# Fitting a nanobody to a bacterial mechanosensitive channel protein

A histidine, able both to pack against other side chains and to form hydrogen bonds, stands out on one helix of the target, a bacterial mechanosensitive ion channel family protein. Near it lie a tyrosine, a hydrophobic patch and several charged residues.

Target sequence: MASAITTNYSLPERELSVRVQVGVSYDSDLEHVEKVTIEVAKEVMEEIVGDELSFEPFIRYHTFADFSINFTVIMRGREFMDQYILIHELVKKLHERYKKEGIEIPFPIRTVHMKETRP

Starting nanobody (VHH): QVQLQESGGGLVQAGGSLRLSCKASGIIFSIYAMTWYRQAPGKERELVALILKDGFTFTVDSVKGRFTISRDNVQNTVYLEMNNLKPEDTAVYYCNAFTLGPRQHYWGQGTQVTVSS

Here is the predicted structure of the unmutated complex.
Amino acid sequence: MASAITTNYSLPERELSVRVQVGVSYDSDLEHVEKVTIEVAKEVMEEIVGDELSFEPFIRYHTFADFSINFTVIMRGREFMDQYILIHELVKKLHERYKKEGIEIPFPIRTVHMKETRP
Amino acid sequence: QVQLQESGGGLVQAGGSLRLSCKASGIIFSIYAMTWYRQAPGKERELVALILKDGFTFTVDSVKGRFTISRDNVQNTVYLEMNNLKPEDTAVYYCNAFTLGPRQHYWGQGTQVTVSS
């Protein structure tokens, strides 16, 4: 048969850890950043995954980098594709929310012309 | 009845190009995330590229700069433009459609891509 018929193969649904790397300026109020970021992560998880996972997102600061203090946002998804959706939505909502809160994401320094101390 | 139809596969020499298409019917295409996977003989199926309903794209590193995913919500079709093909790109390429409500994956039957040296 010239079968153009699709086959619906469900991937096994497996709860997975979703980790997003974020950096903020050295001038940032880390307690404020943490609070705001967890609020956004909760919103994103409710929207994409719903309430059924008993998991509270959190962050973990871990690095003094060249121009940022870096941390990981930890969320959970229900299946493989959730990671791409959660990450995409988290980044969009964090960008919007950090703008409103005055939280600065440092400009990535390119090695072409400019090396600047950015807060 | 949901159907995903892949087309555009075939035999091509290294350095060549192919454009894969996946036409969907039986779904509201514009609300689905569309994904290309591939599976080489003896290997597990792997992600190649995805495009979300808002147009955001992700392409795995091994094909970044060579493959481009796009969608046409009027024609209910997702595309994979494959350039500078290499023998290691040889695989069956599968189209997948996914949405969160209800959570559902649909798969096409696959289209063979063979890249000769």

The structures are computed, as is every effect reported here, which rests on a model's assessment of the interface and not on measurement. Numbering is sequential along each chain, without an antibody scheme.

At the start, the binder's CDR2 meets that histidine, His88, and target Tyr84, while CDR3 reaches target Ile48, Ile85 and the region around Glu79. Each trial alters the template, meaning the best design so far, and its changes are kept only if they improve on it.

## The His88 helix and the hydrophobic patch

Trial 1. What does Asp54Ser/Phe98Lys do to the binder?

Prediction: It is expected to diminish binding greatly. Binder Asp54 hydrogen-bonds to target His88 and forms a salt bridge with Lys92, while binder Phe98 rests against target Glu79, Met81 and Ile85. The variant cannot be placed reliably, but losing a salt bridge and putting a charge on a hydrophobic patch could both hurt.

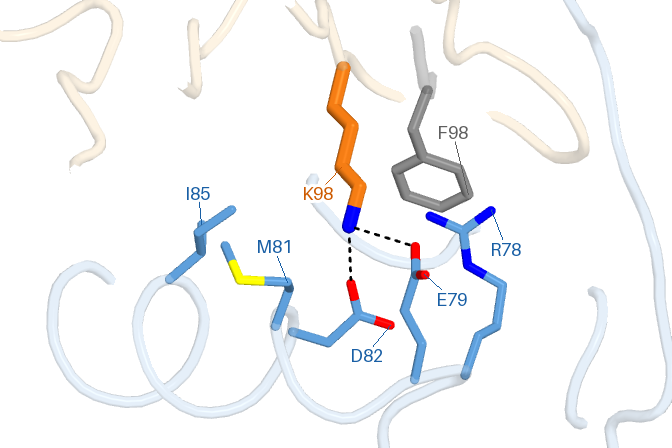
Phe98Lys, with the old side chain gray, the new one orange, and target residues including Glu79, Met81 and Ile85 blue. Each close-up shows one of several predicted models, with close polar atoms joined by dashes; the text follows the consensus of the predictions, so the two can differ.

Trial 2. How does Leu52Tyr/Tyr106Leu fare?

Prediction: It is tolerated, with no clear gain, so the template stands. Binder Tyr52 reaches target Ile85 and Glu89 as well as His88, while position 106 has no lasting contact either way. The binder shifts, trading contacts elsewhere, which may offset the wider reach.

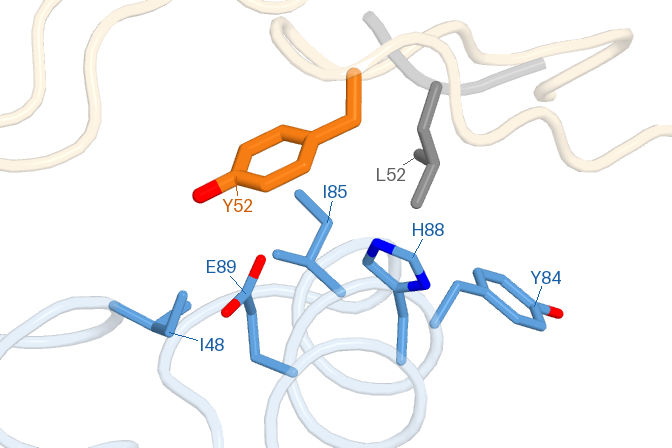
Leu52Tyr beside target Ile85, His88 and Glu89.

Trial 3. What follows from Phe58Leu/Leu100Val?

Prediction: The pair comes out ahead and becomes the template. Binder Leu58 still lies against target Tyr84, and binder Val100 keeps target Ile48 while giving up Ile85. Both side chains are smaller and still hydrophobic, but the contacts do not explain the gain.

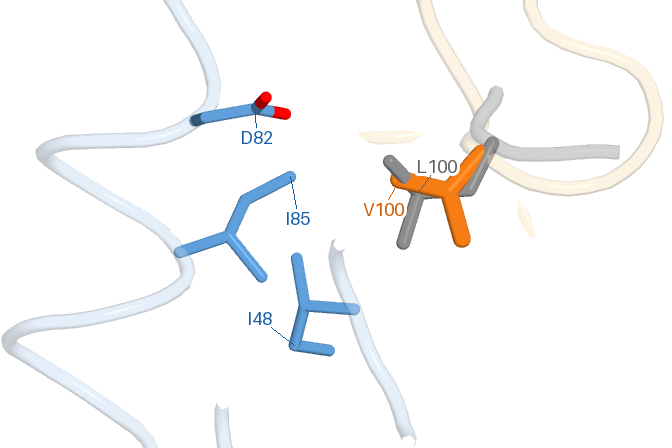
Leu100Val near target Ile48, Asp82 and Ile85.

Trial 4. What does Leu52Tyr/Tyr106Leu do on this template?

Prediction: Here it comes out behind. Binder Tyr52 adds target Glu89 to leucine's contacts with Ile85 and His88, and position 106 remains uninvolved. Further contacts appear elsewhere, so the loss has no evident cause. The same changes can fare differently on different templates.

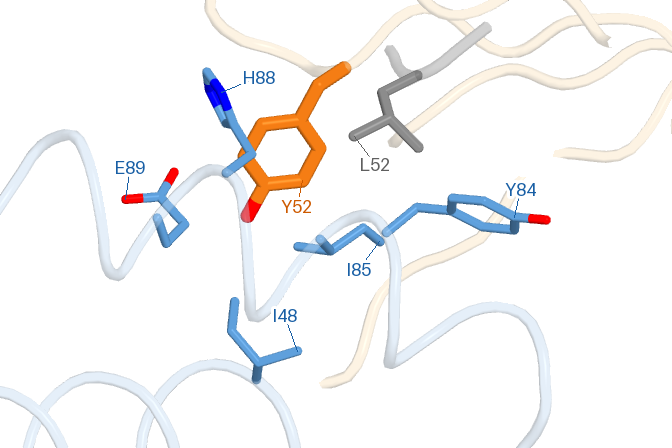
Leu52Tyr with target Tyr84, Ile85, His88 and Glu89.

Trial 5. What is the effect of Phe56Tyr/Phe98Gly?

Prediction: The changes are severely damaging, and the model finds no dependable arrangement. Glycine removes the ring that covered target Met81 and Ile85, and tyrosine adds a hydroxyl to the ring beside target His88. Lost packing at binder position 98 would fit trial 1 too, though neither trial isolates it.

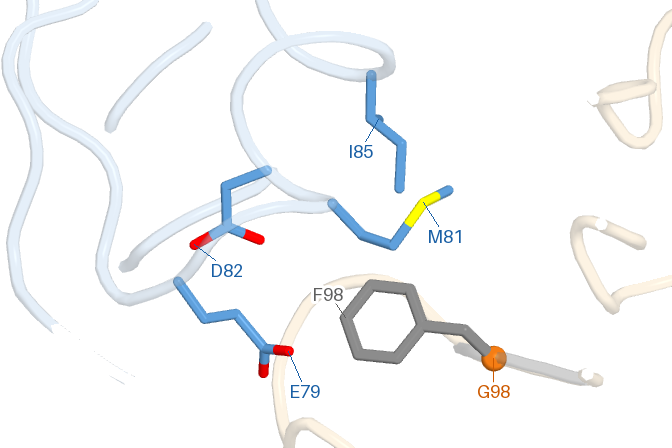
Phe98Gly, overlaid on the template's pose, near target Glu79, Met81 and Ile85.

Trial 6. Where does Leu58Phe/Val100Gly leave the design?

Prediction: It falls far behind. Binder Phe58 meets target Tyr84 as leucine did, but Gly100 only grazes target Ile48, where valine was seated. The missing hydrophobic side chain is the likelier cause, perhaps compounded by a more flexible CDR3.

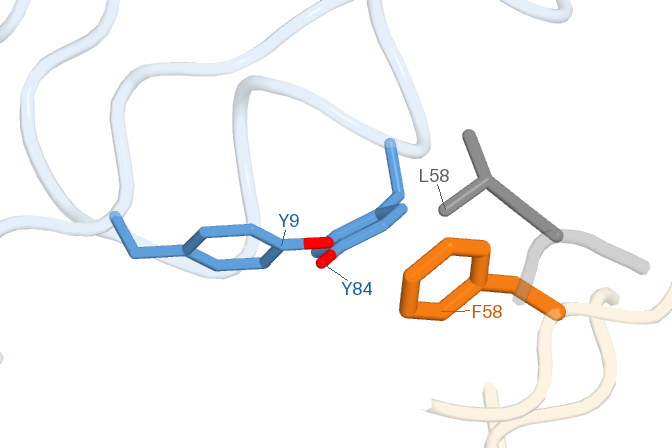
Leu58Phe with target Tyr9 and Tyr84.

Trial 7. How does Leu52Phe/Asp54Gln compare?

Prediction: Modelled binding is sharply diminished. Binder Phe52 adds target Tyr84 to its Ile85 and His88 contacts, but Gln54 loses the hydrogen bond to target His88 and the salt bridge to Lys92, and the binder moves. A longer, neutral amide seems a poor substitute for aspartate.

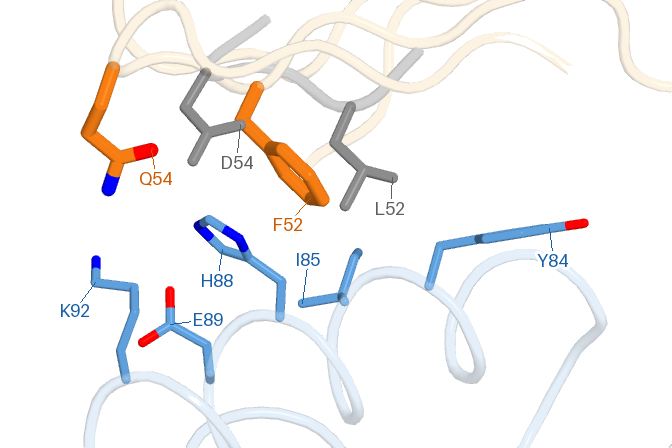
Leu52Phe/Asp54Gln beside target Tyr84, Ile85, His88 and Lys92.

## Around Met81 and Tyr84

Trial 8. What comes of Ala33Thr/Thr59Glu?

Prediction: The pair is advantageous, and both changes enter the template. In CDR1, Ala33 only brushes target Met81, whereas Thr33 also brushes Ile85. Binder position 59 makes no consistent contact before or after. Threonine may fill a little space at the patch's edge, but such faint contacts cannot settle which change helps.

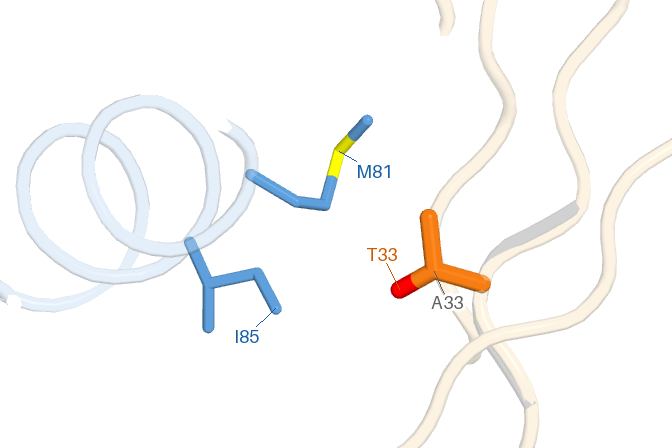
Ala33Thr near target Met81 and Ile85, with the old binder overlaid on the new pose.

Trial 9. What happens with Leu50Gly/Val100Tyr?

Prediction: The variant comes out far behind, with its placement uncertain. Glycine removes the leucine that lay against target Tyr84, and tyrosine puts a large ring where valine met target Ile48. A gap at one site and crowding at the other are both plausible.

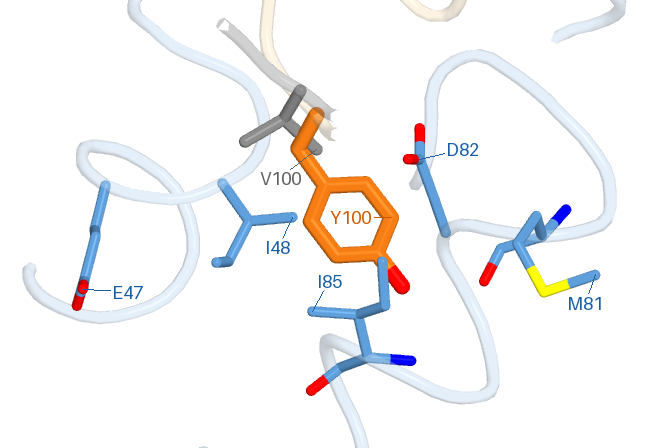
Val100Tyr, overlaid on the template's pose, near target Glu47, Ile48 and Ile85.

Trial 10. How does the binder respond to Thr33Lys/Leu58Ile?

Prediction: The pair is heavily damaging and yields no trustworthy complex. Lysine brings length and charge to where threonine skimmed target Met81 and Ile85, both nonpolar. Isoleucine branches closer to the backbone than leucine and might also sit less well on target Tyr84.

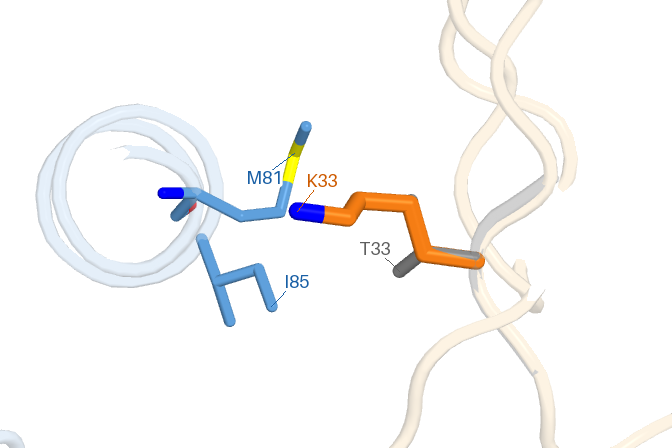
Thr33Lys, overlaid on the template's pose, beside target Met81 and Ile85.

Trial 11. What does Leu50Tyr/Asp54His bring?

Prediction: Binding is expected to diminish steeply, and no reliable pose emerges. Tyrosine may be too bulky for leucine's place against target Tyr84. Histidine lacks the negative charge that paired binder Asp54 with target Lys92, so either change could be responsible.

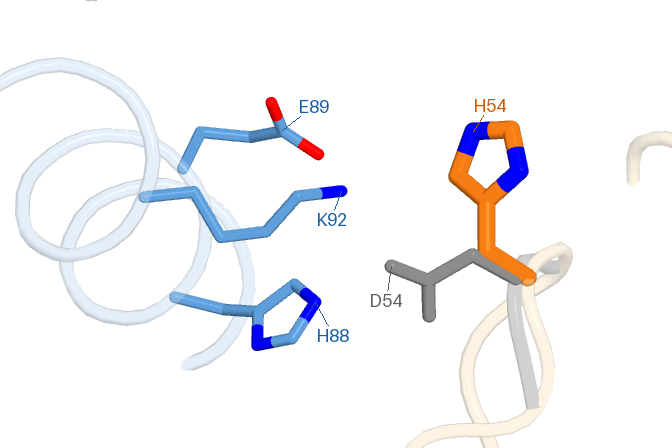
Asp54His, overlaid on the template's pose, near target His88, Glu89 and Lys92.

Trial 12. How does Phe56Leu/Leu58Lys turn out?

Prediction: It comes out behind. Binder Leu56 still touches target His88, Lys58 still touches target Tyr84, and binder Asp54 is no longer near the like charge of target Glu89. These contacts leave the loss unexplained, though a smaller side chain and a charged one may cover the two rings less effectively.

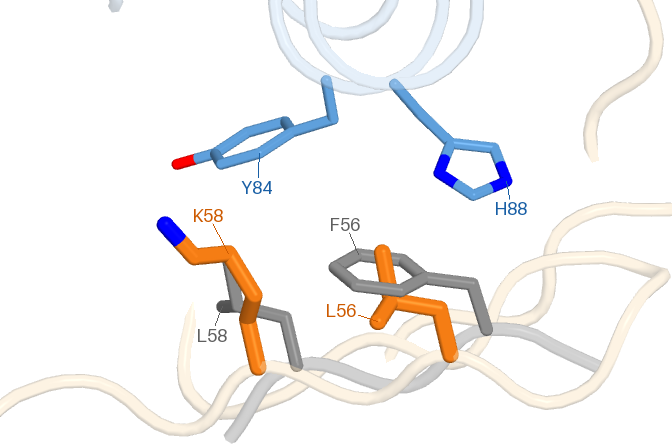
Phe56Leu/Leu58Lys with target Tyr84 and His88.

## The Glu79 region and the CDR2 face

Trial 13. What results from Leu58Gly/Arg103Leu?

Prediction: The changes are strongly damaging, leaving no convincing docked position. In the template, binder Arg103 forms salt bridges with target Glu79 and Asp82, hydrogen-bonds to the Ile48 backbone and lies against Arg78 despite their like charges. A leucine side chain can make none of those polar bonds, and Gly58 also gives up the side chain facing target Tyr84.

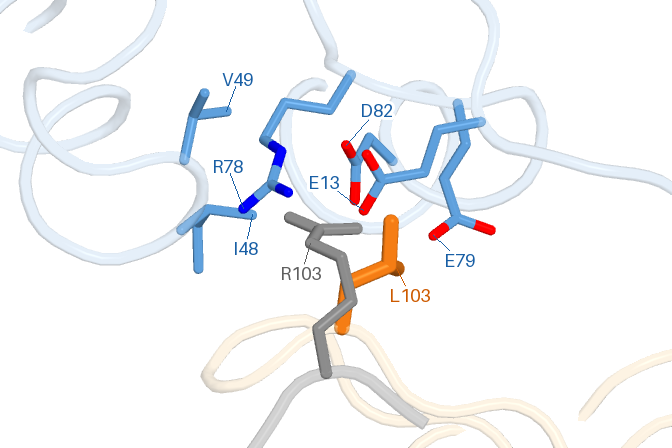
Arg103Leu, overlaid on the template's pose, among target Ile48, Arg78, Glu79 and Asp82.

Trial 14. What does Leu52Phe/Leu58Phe do?

Prediction: It is expected to boost binding and becomes the template. Binder Phe52 spans target Tyr84, Ile85 and His88, where leucine in the preceding template met only His88, and Phe58 keeps the Tyr84 contact. Broader aromatic packing may explain the gain. It also suggests that the accompanying changes, Val100Gly and Asp54Gln, drove the losses in trials 6 and 7.

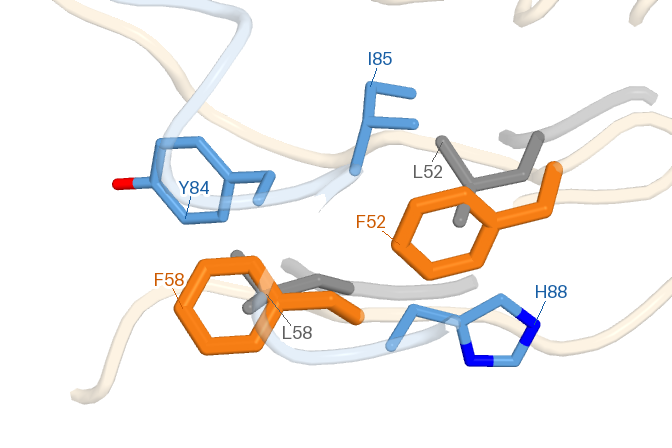
Leu52Phe/Leu58Phe beside target Tyr84, Ile85 and His88.

Trial 15. How does Phe56Trp/Arg103Leu perform?

Prediction: It ends up far behind, and the complex cannot be modelled with confidence. Leucine again forfeits the salt bridges to target Glu79 and Asp82, while tryptophan enlarges the ring at target His88. Two large losses sharing Arg103Leu point toward the arginine, although it is never changed alone.

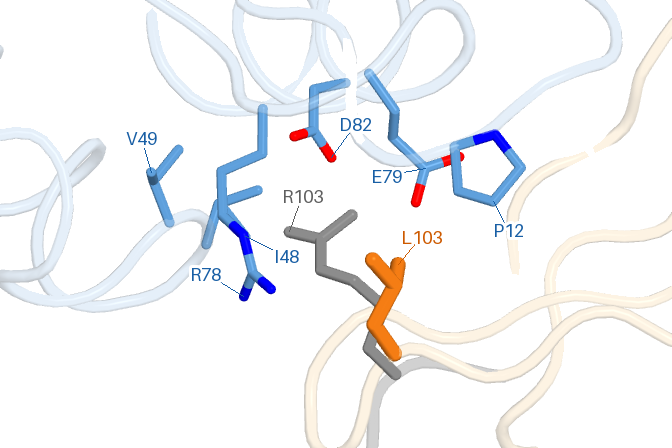
Arg103Leu, overlaid on the template's pose, near target Arg78, Glu79 and Asp82.

Trial 16. What is the outcome of Asp54Leu/Phe56Asp?

Prediction: Computed binding is greatly diminished. Binder Leu54 loses the hydrogen bond to target His88 and scarcely reaches Lys92. Binder Asp56 still touches His88, but the nanobody shifts. An acid two positions along apparently cannot replace the original pairing of aspartate and aromatic ring.

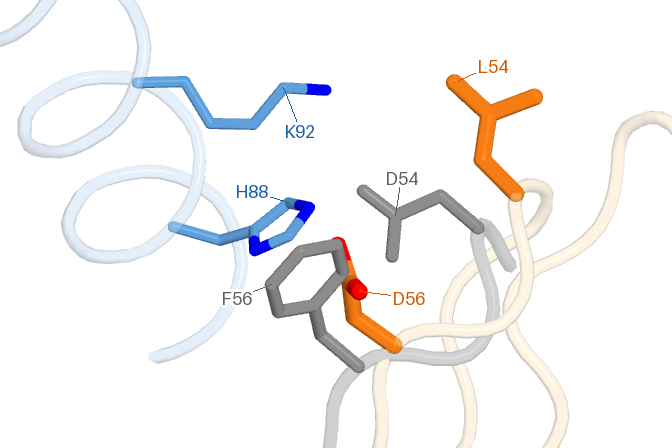
Asp54Leu/Phe56Asp with target His88 and Lys92.

## The whole interface

The best design is that of trial 14, which comes out far ahead of the start and has a confidently predicted interface. It carries Ala33Thr/Leu52Phe/Thr59Glu/Leu100Val, with position 58 back at its original phenylalanine.

Final nanobody: QVQLQESGGGLVQAGGSLRLSCKASGIIFSIYTMTWYRQAPGKERELVALIFKDGFTFEVDSVKGRFTISRDNVQNTVYLEMNNLKPEDTAVYYCNAFTVGPRQHYWGQGTQVTVSS

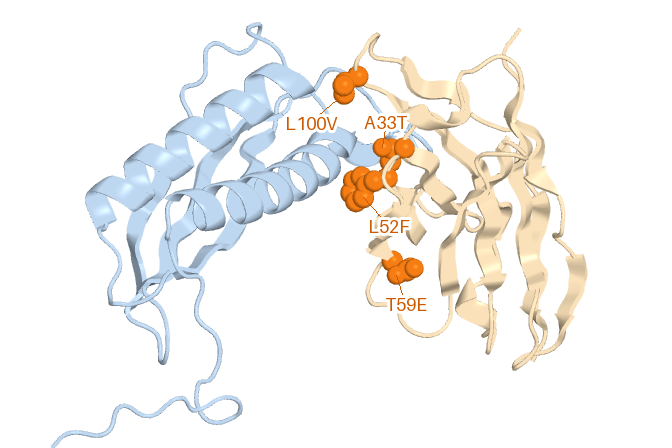
The final complex, with the target pale blue, the binder pale orange and side chains that differ from the start as orange spheres.

The predictions favor hydrophobic packing flanked by two charged anchors, although paired changes make each position's role an inference. One anchor is a short acid at binder position 54, facing target His88 and Lys92. The other is arginine at binder position 103, facing target Glu79 and Asp82.

Between them, the favored binder has phenylalanines at 52 and 56 around target His88, and leucine at 50 with phenylalanine or leucine at 58 against target Tyr84. Its Phe98 covers target Met81 and Ile85, and a compact Val100 meets target Ile48. The predictions disfavor designs that replace either anchor, cut packing residues down to glycine, put tyrosine at binder position 50 or 100, or bring lysine to the nonpolar surface from position 33, 58 or 98.